Exploring an antibody interface with a Gfo/Idh/MocA family oxidoreductase

The target is a Gfo/Idh/MocA family oxidoreductase from Bacillota, possibly a single domain of it. Its site is mostly helical, with neighboring loops and strands, and mixes hydrophobic patches with charged side chains.

Target sequence: MKLGIIGAGMIVHDFLTFASEIPNLDLQAICATIAEKEVIEHLADSNNINKTYTDFKEFLLDEDVDTVYVAVPNHLHFQFSKDSLNAGKHVICEKPFTSNLREAKELFELAESKHLFYQMSKK

Starting antibody Fv: VH: EVQLQQSGGELAKPGASVKMSCKSSGYTFTKYWMHWAKQAAGAGLEWIGYILPNNGLTAYNAAFKGKATLAADKSSSTAYMAAAALTSEDSAVYYCARETPSGMDYWGQGTTLTVSS VL: DVLMTQAPLTLPVSLGDQASISCRSSQASEWDGFSNYLEWYLQKPGQSPALLIYKVSNRHSGVPDRFSGSGSGTDFTLKISRVEAEDLGVYYCFQSTVSPGTFGGGTKLEIK

Here is the predicted structure of the unmutated complex.
């Protein structure tokens, strides 16, 4: 699994504390806002993440990323997951407790139609 | 120099199908999204969909699902749009455009489709 | 889908005037500091559309500095500080931050 991460918040920090214990996981990229550039550069250096991005479309064009971990605020989960699936990436995201059933069904159907997976992470 | 050269104008009868092309040069065809847009006479631009030529994945405007089909041929650096079950409402100029993270910076010259009554 | 509403529909000007074109989205476009893929295009008579502005306020290469883009939330503006004859045509906003990408209805800039 060649993973790209979207986000630089507490969830990403927590995930990176145990990411090395996950078998067959390559940390290829991390993407965040331009204000978080120095934060993700530090995270990349500390965790051997190959690339950093502050532009989501540039991140989606990275061919070394096959799976995207969506770790942005809840209200952005649907659109980042949808765009990642449309770019041919598998998606893992936190289950947003405010997400509606219609949006979740749309993402599962989109993933299935493209022969990709969309998986909500357990908290 | 980046160029998008579209195929020539088409005259079609109602109920027919058409396939138009957009040949790219001057950049790596598989690197960026290729978008398609429709502009009927006297009307605005309407987004049809895109294709990512690297993997052939597409996304469509719901209004064009079942009407338009996007494809890409990597060996010739050419994108295609097919339209089926043509009506006079499909008469328009059709554009291809390359999208980078900095926007749709290069557009084809347009292909005019005329569907006779 | 995000609806993009442009105003005015037609903007008559004299050469040398300042022009201001509005684009409003049906959905808040504040993305907590992530890039806002809002663009402006000019279509001159008989030509393909051409990119003017990307990411709200960045001028595309070769675009004169009399063009400026601004905005946040649902409200975006394209300004032309001094209209020249080459600026005449139809202006479209386009957003692709929220899939699917959507065009505004267009604003025709024309001479009084």
């Amino acid at each position: 699994m060649k993973l790209g991460i979207i986000g630089a918040g507490m969830i990403v920090h927590d995930f990176l504390t145990f990411a090395s214990e996950i078998p067959n996981l390559d940390l290829q990229a991390i993407c965040a806002t331009i204000a978080e550039k120095e934060v993700i550069e530090h995270l990349a250096d500390s965790n051997n993440i190959n690339k950093t991005y502050t532009d989501f479309k540039e991140f989606l064009l990275d061919e070394d990323v096959d799976t995207v971990y969506v770790a942005v605020p809840n209200h952005l989960h649907f659109q980042f997951s949808k765009d990642s699936l449309n770019a041919g990436k598998h998606v893992i995201c936190e289950k947003p407790f405010t997400s509606n059933l219609r949006e979740a069904k749309e993402l599962f159907e989109l993933a299935e139609s493209k022969h990709l997976f969309y998986q909500m992470s357990k908290k | 120099e980046v160029q998008l050269q579209q195929s020539g104008g088409e005259l079609a009868k109602p109920g027919a199908s058409v396939k138009m092309s957009c040949k790219s040069s001057g950049y790596t065809f598989t690197k960026y999204w290729m978008h398609w847009a429709k502009q009927a006479a006297g009307a605005g631009l309407e987004w049809i969909g895109y294709i990512l030529p690297n993997n052939g994945l597409t996304a469509y405007n719901a209004a064009f699902k079942g009407k338009a089909t996007l494809a890409a041929d990597k060996s010739s650096s050419t994108a295609y749009m097919a339209a089926a079950a043509l009506t006079s409402e499909d008469s328009a100029v059709y554009y291809c455009a390359r999208e980078t993270p900095s926007g749709m910076d290069y557009w084809g010259q347009g292909t005019t489709l005329t569907v006779s009554s | 889908d995000v609806l993009m509403t442009q105003a005015p529909l037609t903007l008559p000007v004299s050469l040398g005037d300042q022009a201001s074109i509005s684009c409003r989205s049906s959905q808040a476009s504040e993305w907590d500091g992530f890039s806002n893929y809002l663009e402006w295009y000019l279509q001159k008579p008989g030509q393909s559309p051409a990119l003017l502005i990307y990411k709200v306020s960045n001028r595309h290469s070769g675009v004169p500095d009399r063009f400026s883009g601004s905005g946040s939330g649902t409200d975006f503006t394209l300004k032309i500080s001094r209209v020249e004859a080459e600026d005449l045509g139809v202006y479209y906003c386009f957003q692709s931050t929220v899939s699917p990408g959507t065009f505004g209805g267009g604003t025709k800039l024309e001479i009084k």

HC and LC mark the antibody's heavy and light chains, and residues without a chain label belong to the target. Numbering is sequential along each chain. All structures and binding outcomes here are computer predictions, with nothing measured. Each variant is compared with the parent, the best design so far.

HC W33 rests against K57, L60 and L61. What happens when HC W33N replaces its ring with a small amide?

Result: The modelled interaction is about unchanged. The asparagine has no stable contact, but HC Y50 gains a hydrogen bond to the N86 backbone and HC L52 meets A87, which may compensate.

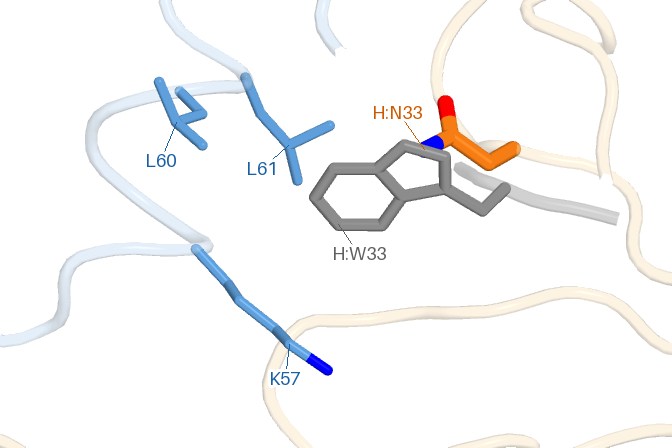
HC W33N near K57, L60 and L61, with the old side chain gray, the new one orange and target residues blue. Only one of the repeated predictions is pictured each time, with dashes for its possible hydrogen bonds; the text follows the consensus of the predictions, so the two can differ.

HC E99 forms a salt bridge with K57. How does HC E99Y fare?

Result: The predicted effect is neutral. Tyrosine lies against K57 and hydrogen bonds to it, apparently standing in for the charge pair, while HC W33 loses L60.

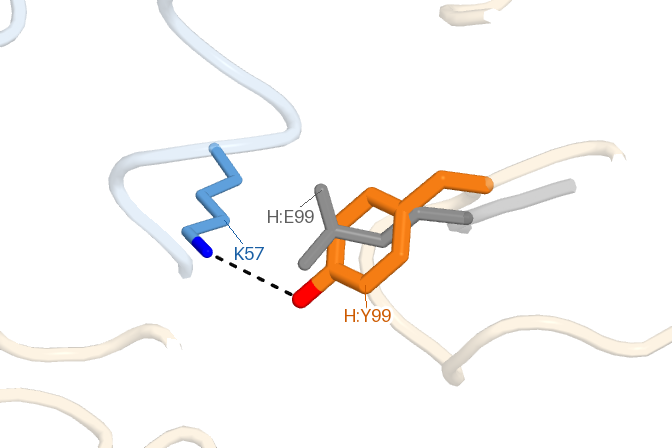
HC E99Y beside K57.

LC G33 grazes T33 and I34, LC Y37 hydrogen bonds to D55 and the backbone of F56 and K57, and LC S96 hydrogen bonds to K57. What does LC G33V/Y37N/S96H do?

Result: The modelled interaction gets much weaker. No reliable bound structure emerges, so new contacts are unknown. Asparagine may be too short to replace the tyrosine's bonds, or valine and histidine may crowd the interface, but no single swap can be blamed.

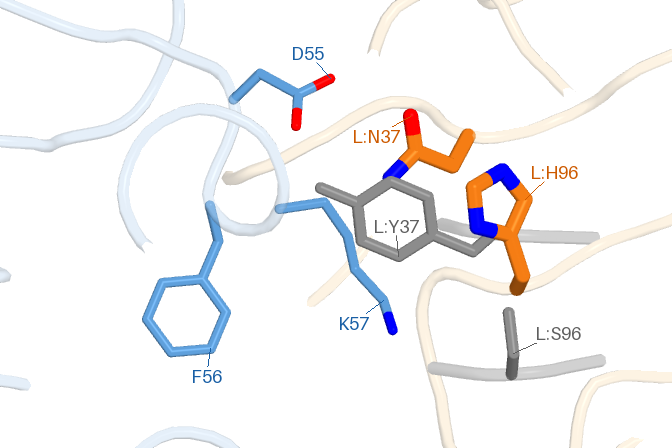
LC Y37N/S96H with D55, F56 and K57.

HC Y32 touches L61, HC L57 touches G88 and K114, and LC F34 sits among I6, A32, T33, V72, L76 and F80. What follows from HC Y32E/L57A with LC F34L?

Result: Predicted binding stays about level. The glutamate only brushes L61, the alanine meets A87, and the leucine contacts A32, T33, F56 and F80. HC Y50 gains a bond to the N86 backbone while HC P101 loses K57 and L61, so gains and losses may cancel.

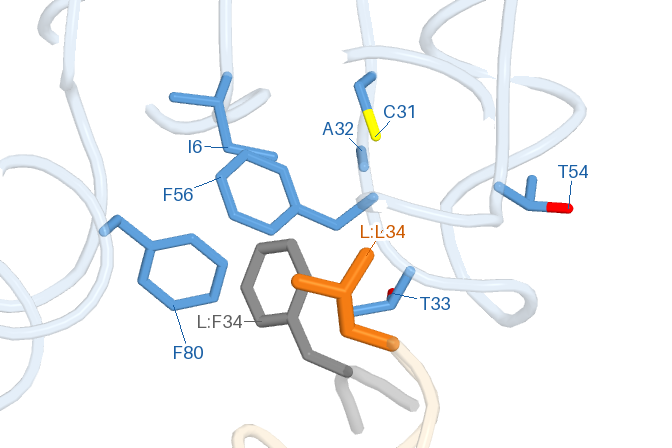
LC F34L amid target residues including A32, T33, F56 and F80.

HC N54 skims E63, LC F34 occupies its hydrophobic pocket, and LC N58 has no lasting contact. How does HC N54S with LC F34W/N58E compare?

Result: The predicted effect is positive, and this variant becomes the parent. Tryptophan keeps most of the pocket contacts, adding C31 and giving up L76. The serine still skims E63, and the glutamate has no stable partner. A larger ring filling the pocket is a plausible cause, although the swaps are not tested separately.

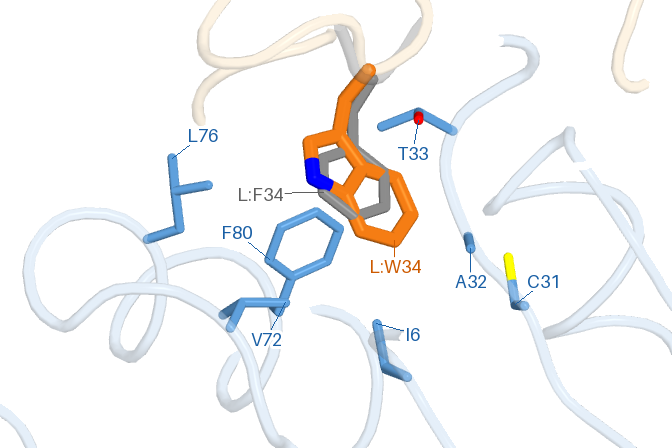
LC F34W with I6, C31, A32, T33, V72, L76 and F80.

In this parent, HC L57 in the second heavy-chain binding loop leans on K114. What does HC L57A do alone?

Result: The modelled interaction gets stronger, and the swap is carried forward. Alanine settles against A87, HC Y50 bonds to the N86 backbone, HC S54 presses against E63, and HC E99 adds packing with K57. The shorter side chain probably lets the loop sit closer. Its earlier neutral showing suggests that the benefit depends on the accompanying residues.

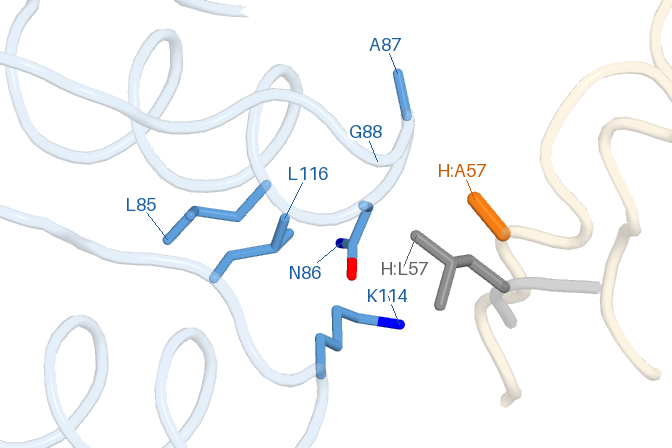
HC L57A near N86, A87, G88 and K114.

LC D32 hydrogen bonds to H75, LC W34 fills the pocket, and LC S35 lightly touches T54 and D55. Where does LC D32E/W34F/S35Y lead?

Result: There is little predicted change, and the parent stays. The H75 bond goes, and phenylalanine misses C31 and V72. However, tyrosine covers I34, T54 and D55, and LC G33 bonds to I34 backbone to backbone, possibly repaying those losses.

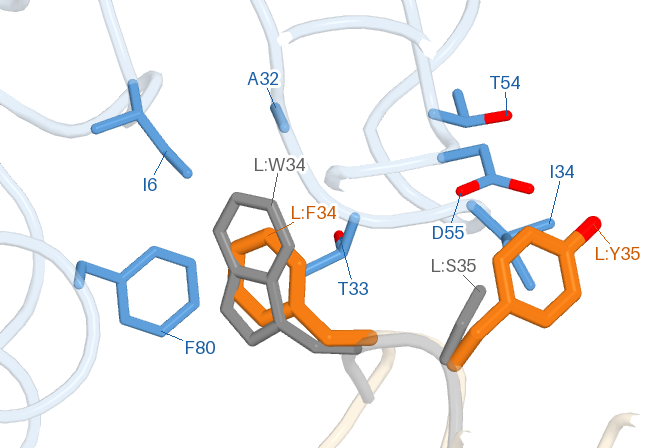
LC W34F/S35Y with I6, A32, T33, I34, T54, D55 and F80.

LC S35 sits at the fringe of T54 and D55. What if LC S35P constrains its backbone?

Result: The modelled interaction holds steady. Proline keeps the same faint contacts, and LC W34 picks up F56. The loop seems to accommodate the constraint.

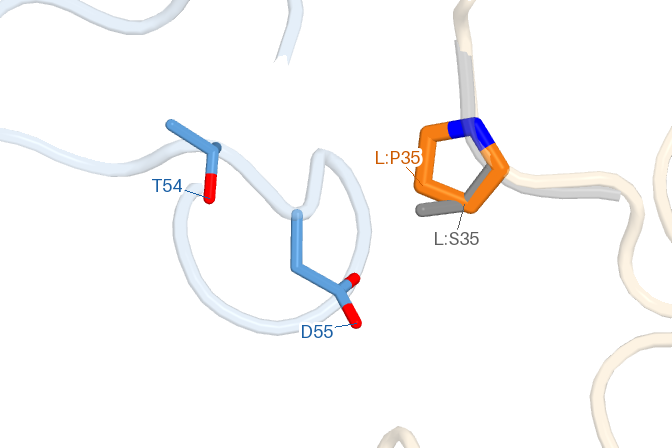
LC S35P beside T54 and D55.

HC T100, in the third heavy-chain binding loop, makes no consistent target contact. What comes of removing a methyl group with HC T100S?

Result: The predicted effect is negligible. Serine likewise finds no partner, which may explain the tolerance. Nearby, HC W33 trades K57 for A87, HC Y32 loses L61 and HC P101 loses K57.

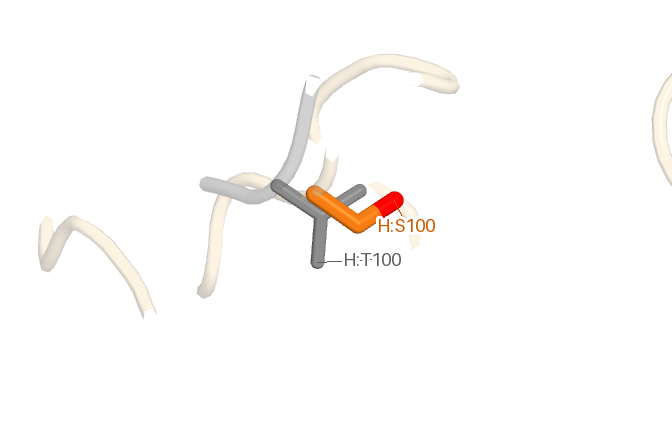
HC T100S, with no target residue close enough to draw.

HC L52 just reaches L61 and A87. How does the shorter side chain of HC L52V perform?

Result: Predicted binding is much the same. Valine rests on A87, and HC W33 again shifts from K57 to A87. Either aliphatic residue appears to suit this spot.

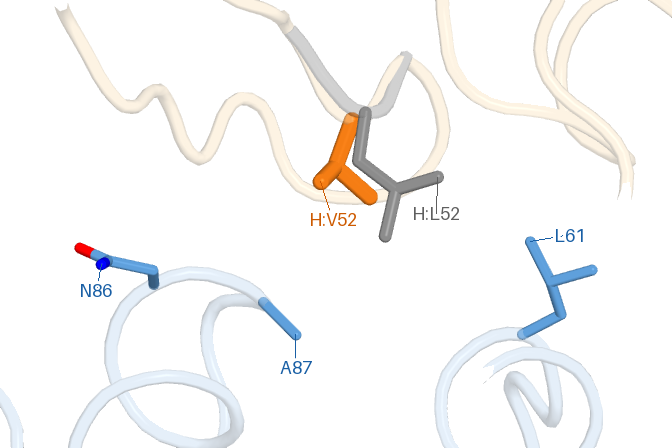
HC L52V with L61, N86 and A87.

LC E30 has no regular partner on the target. What does removing its charge with LC E30S do?

Result: The modelled interaction hardly moves. Serine has no regular partner either, suggesting that this charge contributes little.

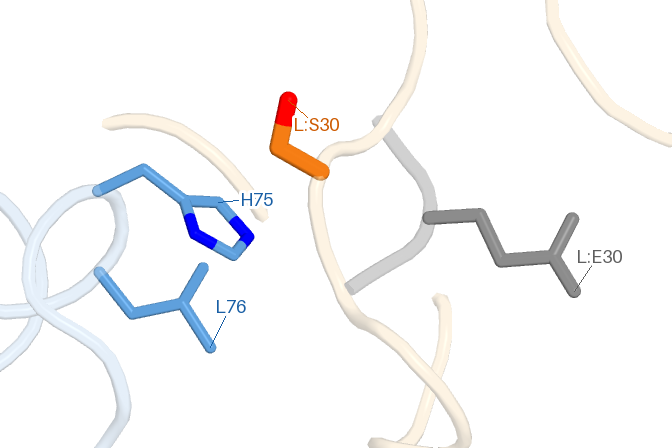
LC E30S near H75 and L76, with the old binder overlaid on the new pose.

HC A57 contacts A87, LC D32 bonds to H75, and LC V98 grazes Q79. What is the effect of HC A57Y with LC D32T/V98R?

Result: The predicted effect is negative. Tyrosine reaches G88, K114 and L116 and bonds to the K114 backbone, but HC Y50 loses N86 and HC S54 loses its packing with E63. Threonine gives up the H75 bond, and arginine only grazes Q79. Bulk at HC position 57 may undo the close fit that alanine allows, though the light-chain swaps could also contribute.

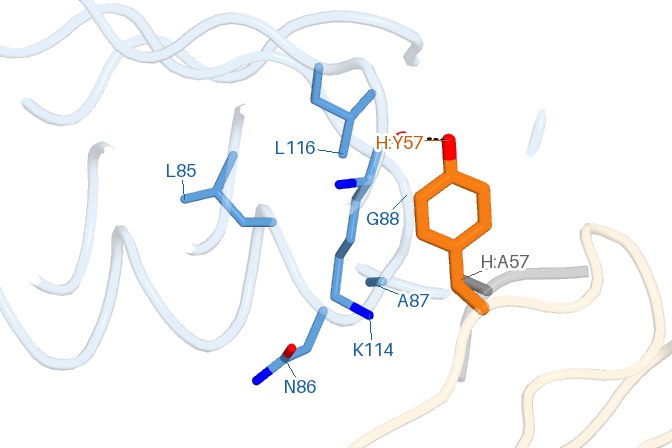
HC A57Y near N86, A87, G88, K114 and L116.

HC S54 lies against E63, LC K55 forms a salt bridge with D55, and LC S99 touches K82 and hydrogen bonds to D83. How does HC S54T with LC K55L/S99L turn out?

Result: The modelled interaction gets weaker. Neither leucine can maintain the polar bond it replaces, and threonine only skims E63. HC Y32 and HC P101 also lose packing. Leaving two target aspartates without these partners is a likely cost, but each swap's share is unknown.

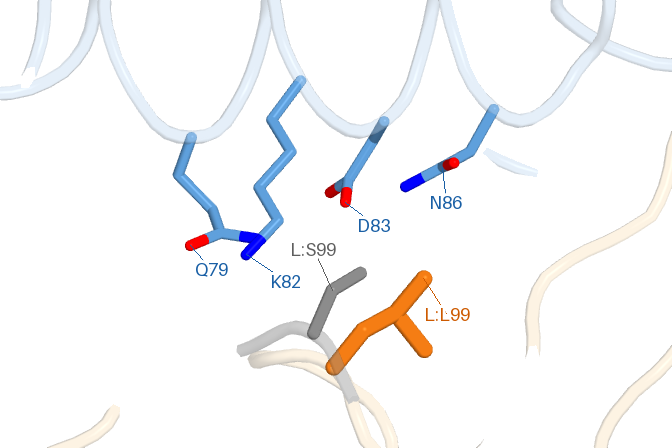
LC S99L with Q79, K82, D83 and N86.

LC S96 hydrogen bonds to K57. What happens when LC S96D places a negative charge there?

Result: The predicted effect is neutral. Aspartate forms a salt bridge with K57, while LC S99 loses K82. The parent already pairs K57 with HC E99, so a second acid may gain too little to outweigh the cost of shedding water.

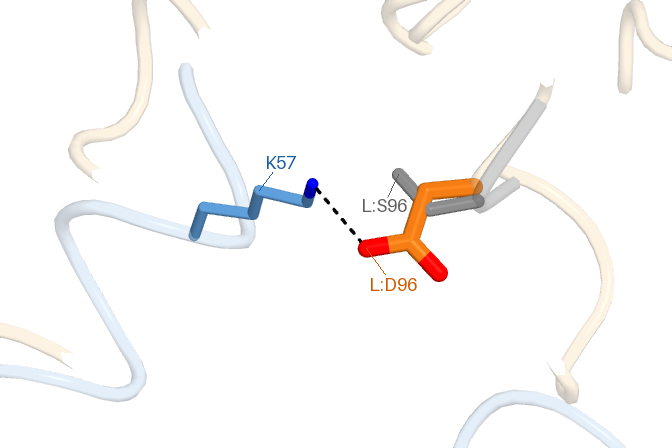
LC S96D beside K57.

LC S35 brushes T54 and D55, LC T97 brushes Q79 and D83, and LC V98 just meets Q79. What does LC S35P/T97Q/V98I bring?

Result: Modelled binding remains close to the parent's. Proline rests on D55 and LC W34 adds F56, but glutamine and isoleucine stay marginal. Extra length at these edge positions seems to add little.

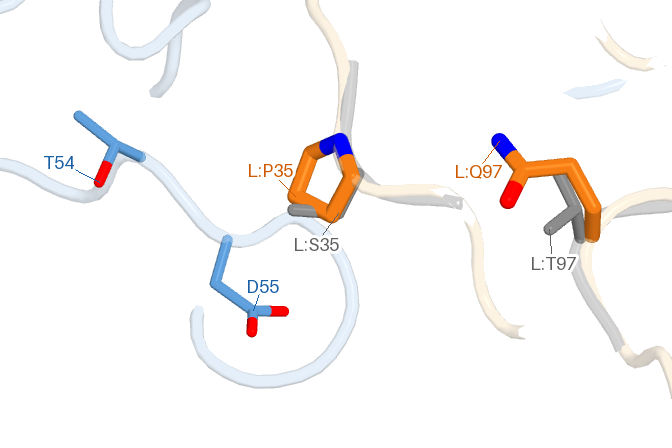
LC S35P/T97Q, shown with T54 and D55.

LC W31 lies across L76 and Q79, LC V98 grazes Q79, and LC G101 has no stable contact. How does LC W31Y/V98I/G101S compare?

Result: No clear change is predicted. Tyrosine retains L76 and Q79 and adds F80, while the other two positions gain nothing. Either aromatic ring appears able to cover this helical surface.

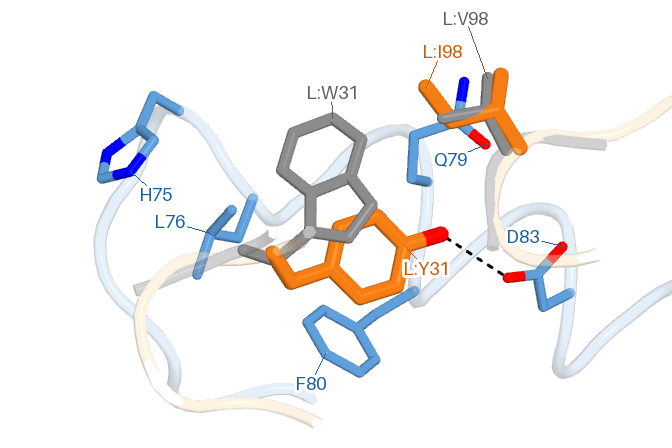
LC W31Y/V98I with H75, L76, Q79, F80 and D83.

The best design overall carries HC N54S/L57A and LC F34W/N58E. Its predicted binding is stronger than the starting antibody's, and its interface is modelled with confidence.

Final sequence: VH: EVQLQQSGGELAKPGASVKMSCKSSGYTFTKYWMHWAKQAAGAGLEWIGYILPSNGATAYNAAFKGKATLAADKSSSTAYMAAAALTSEDSAVYYCARETPSGMDYWGQGTTLTVSS VL: DVLMTQAPLTLPVSLGDQASISCRSSQASEWDGWSNYLEWYLQKPGQSPALLIYKVSERHSGVPDRFSGSGSGTDFTLKISRVEAEDLGVYYCFQSTVSPGTFGGGTKLEIK

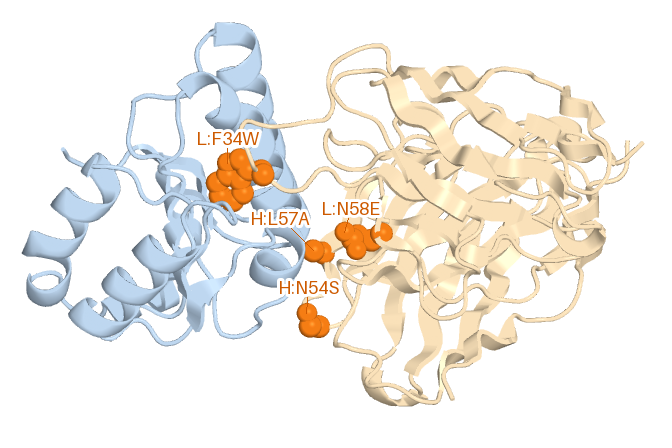
The final complex, with the target pale blue, the binder pale orange and side chains that differ from the start as orange spheres.

For this target, the predictions favor a hydrophobic side chain at LC position 34, in the pocket around A32, T33 and F80. The best design uses tryptophan, although phenylalanine and leucine are tolerated in combinations. Alongside that tryptophan, they favor alanine at HC position 57, against A87, with HC Y50 bonding to the N86 backbone. An aromatic ring at LC position 31 covers L76 and Q79.

They also favor keeping polar partners for the target's charges: LC Y37 and LC K55 for D55, LC S99 for D83, and hydrogen-bonding or acidic residues at HC position 99 and LC position 96 for K57. The changes to avoid, judged only from combined swaps, are tyrosine at HC position 57, leucines in place of the aspartates' partners and, above all, LC G33V/Y37N/S96H.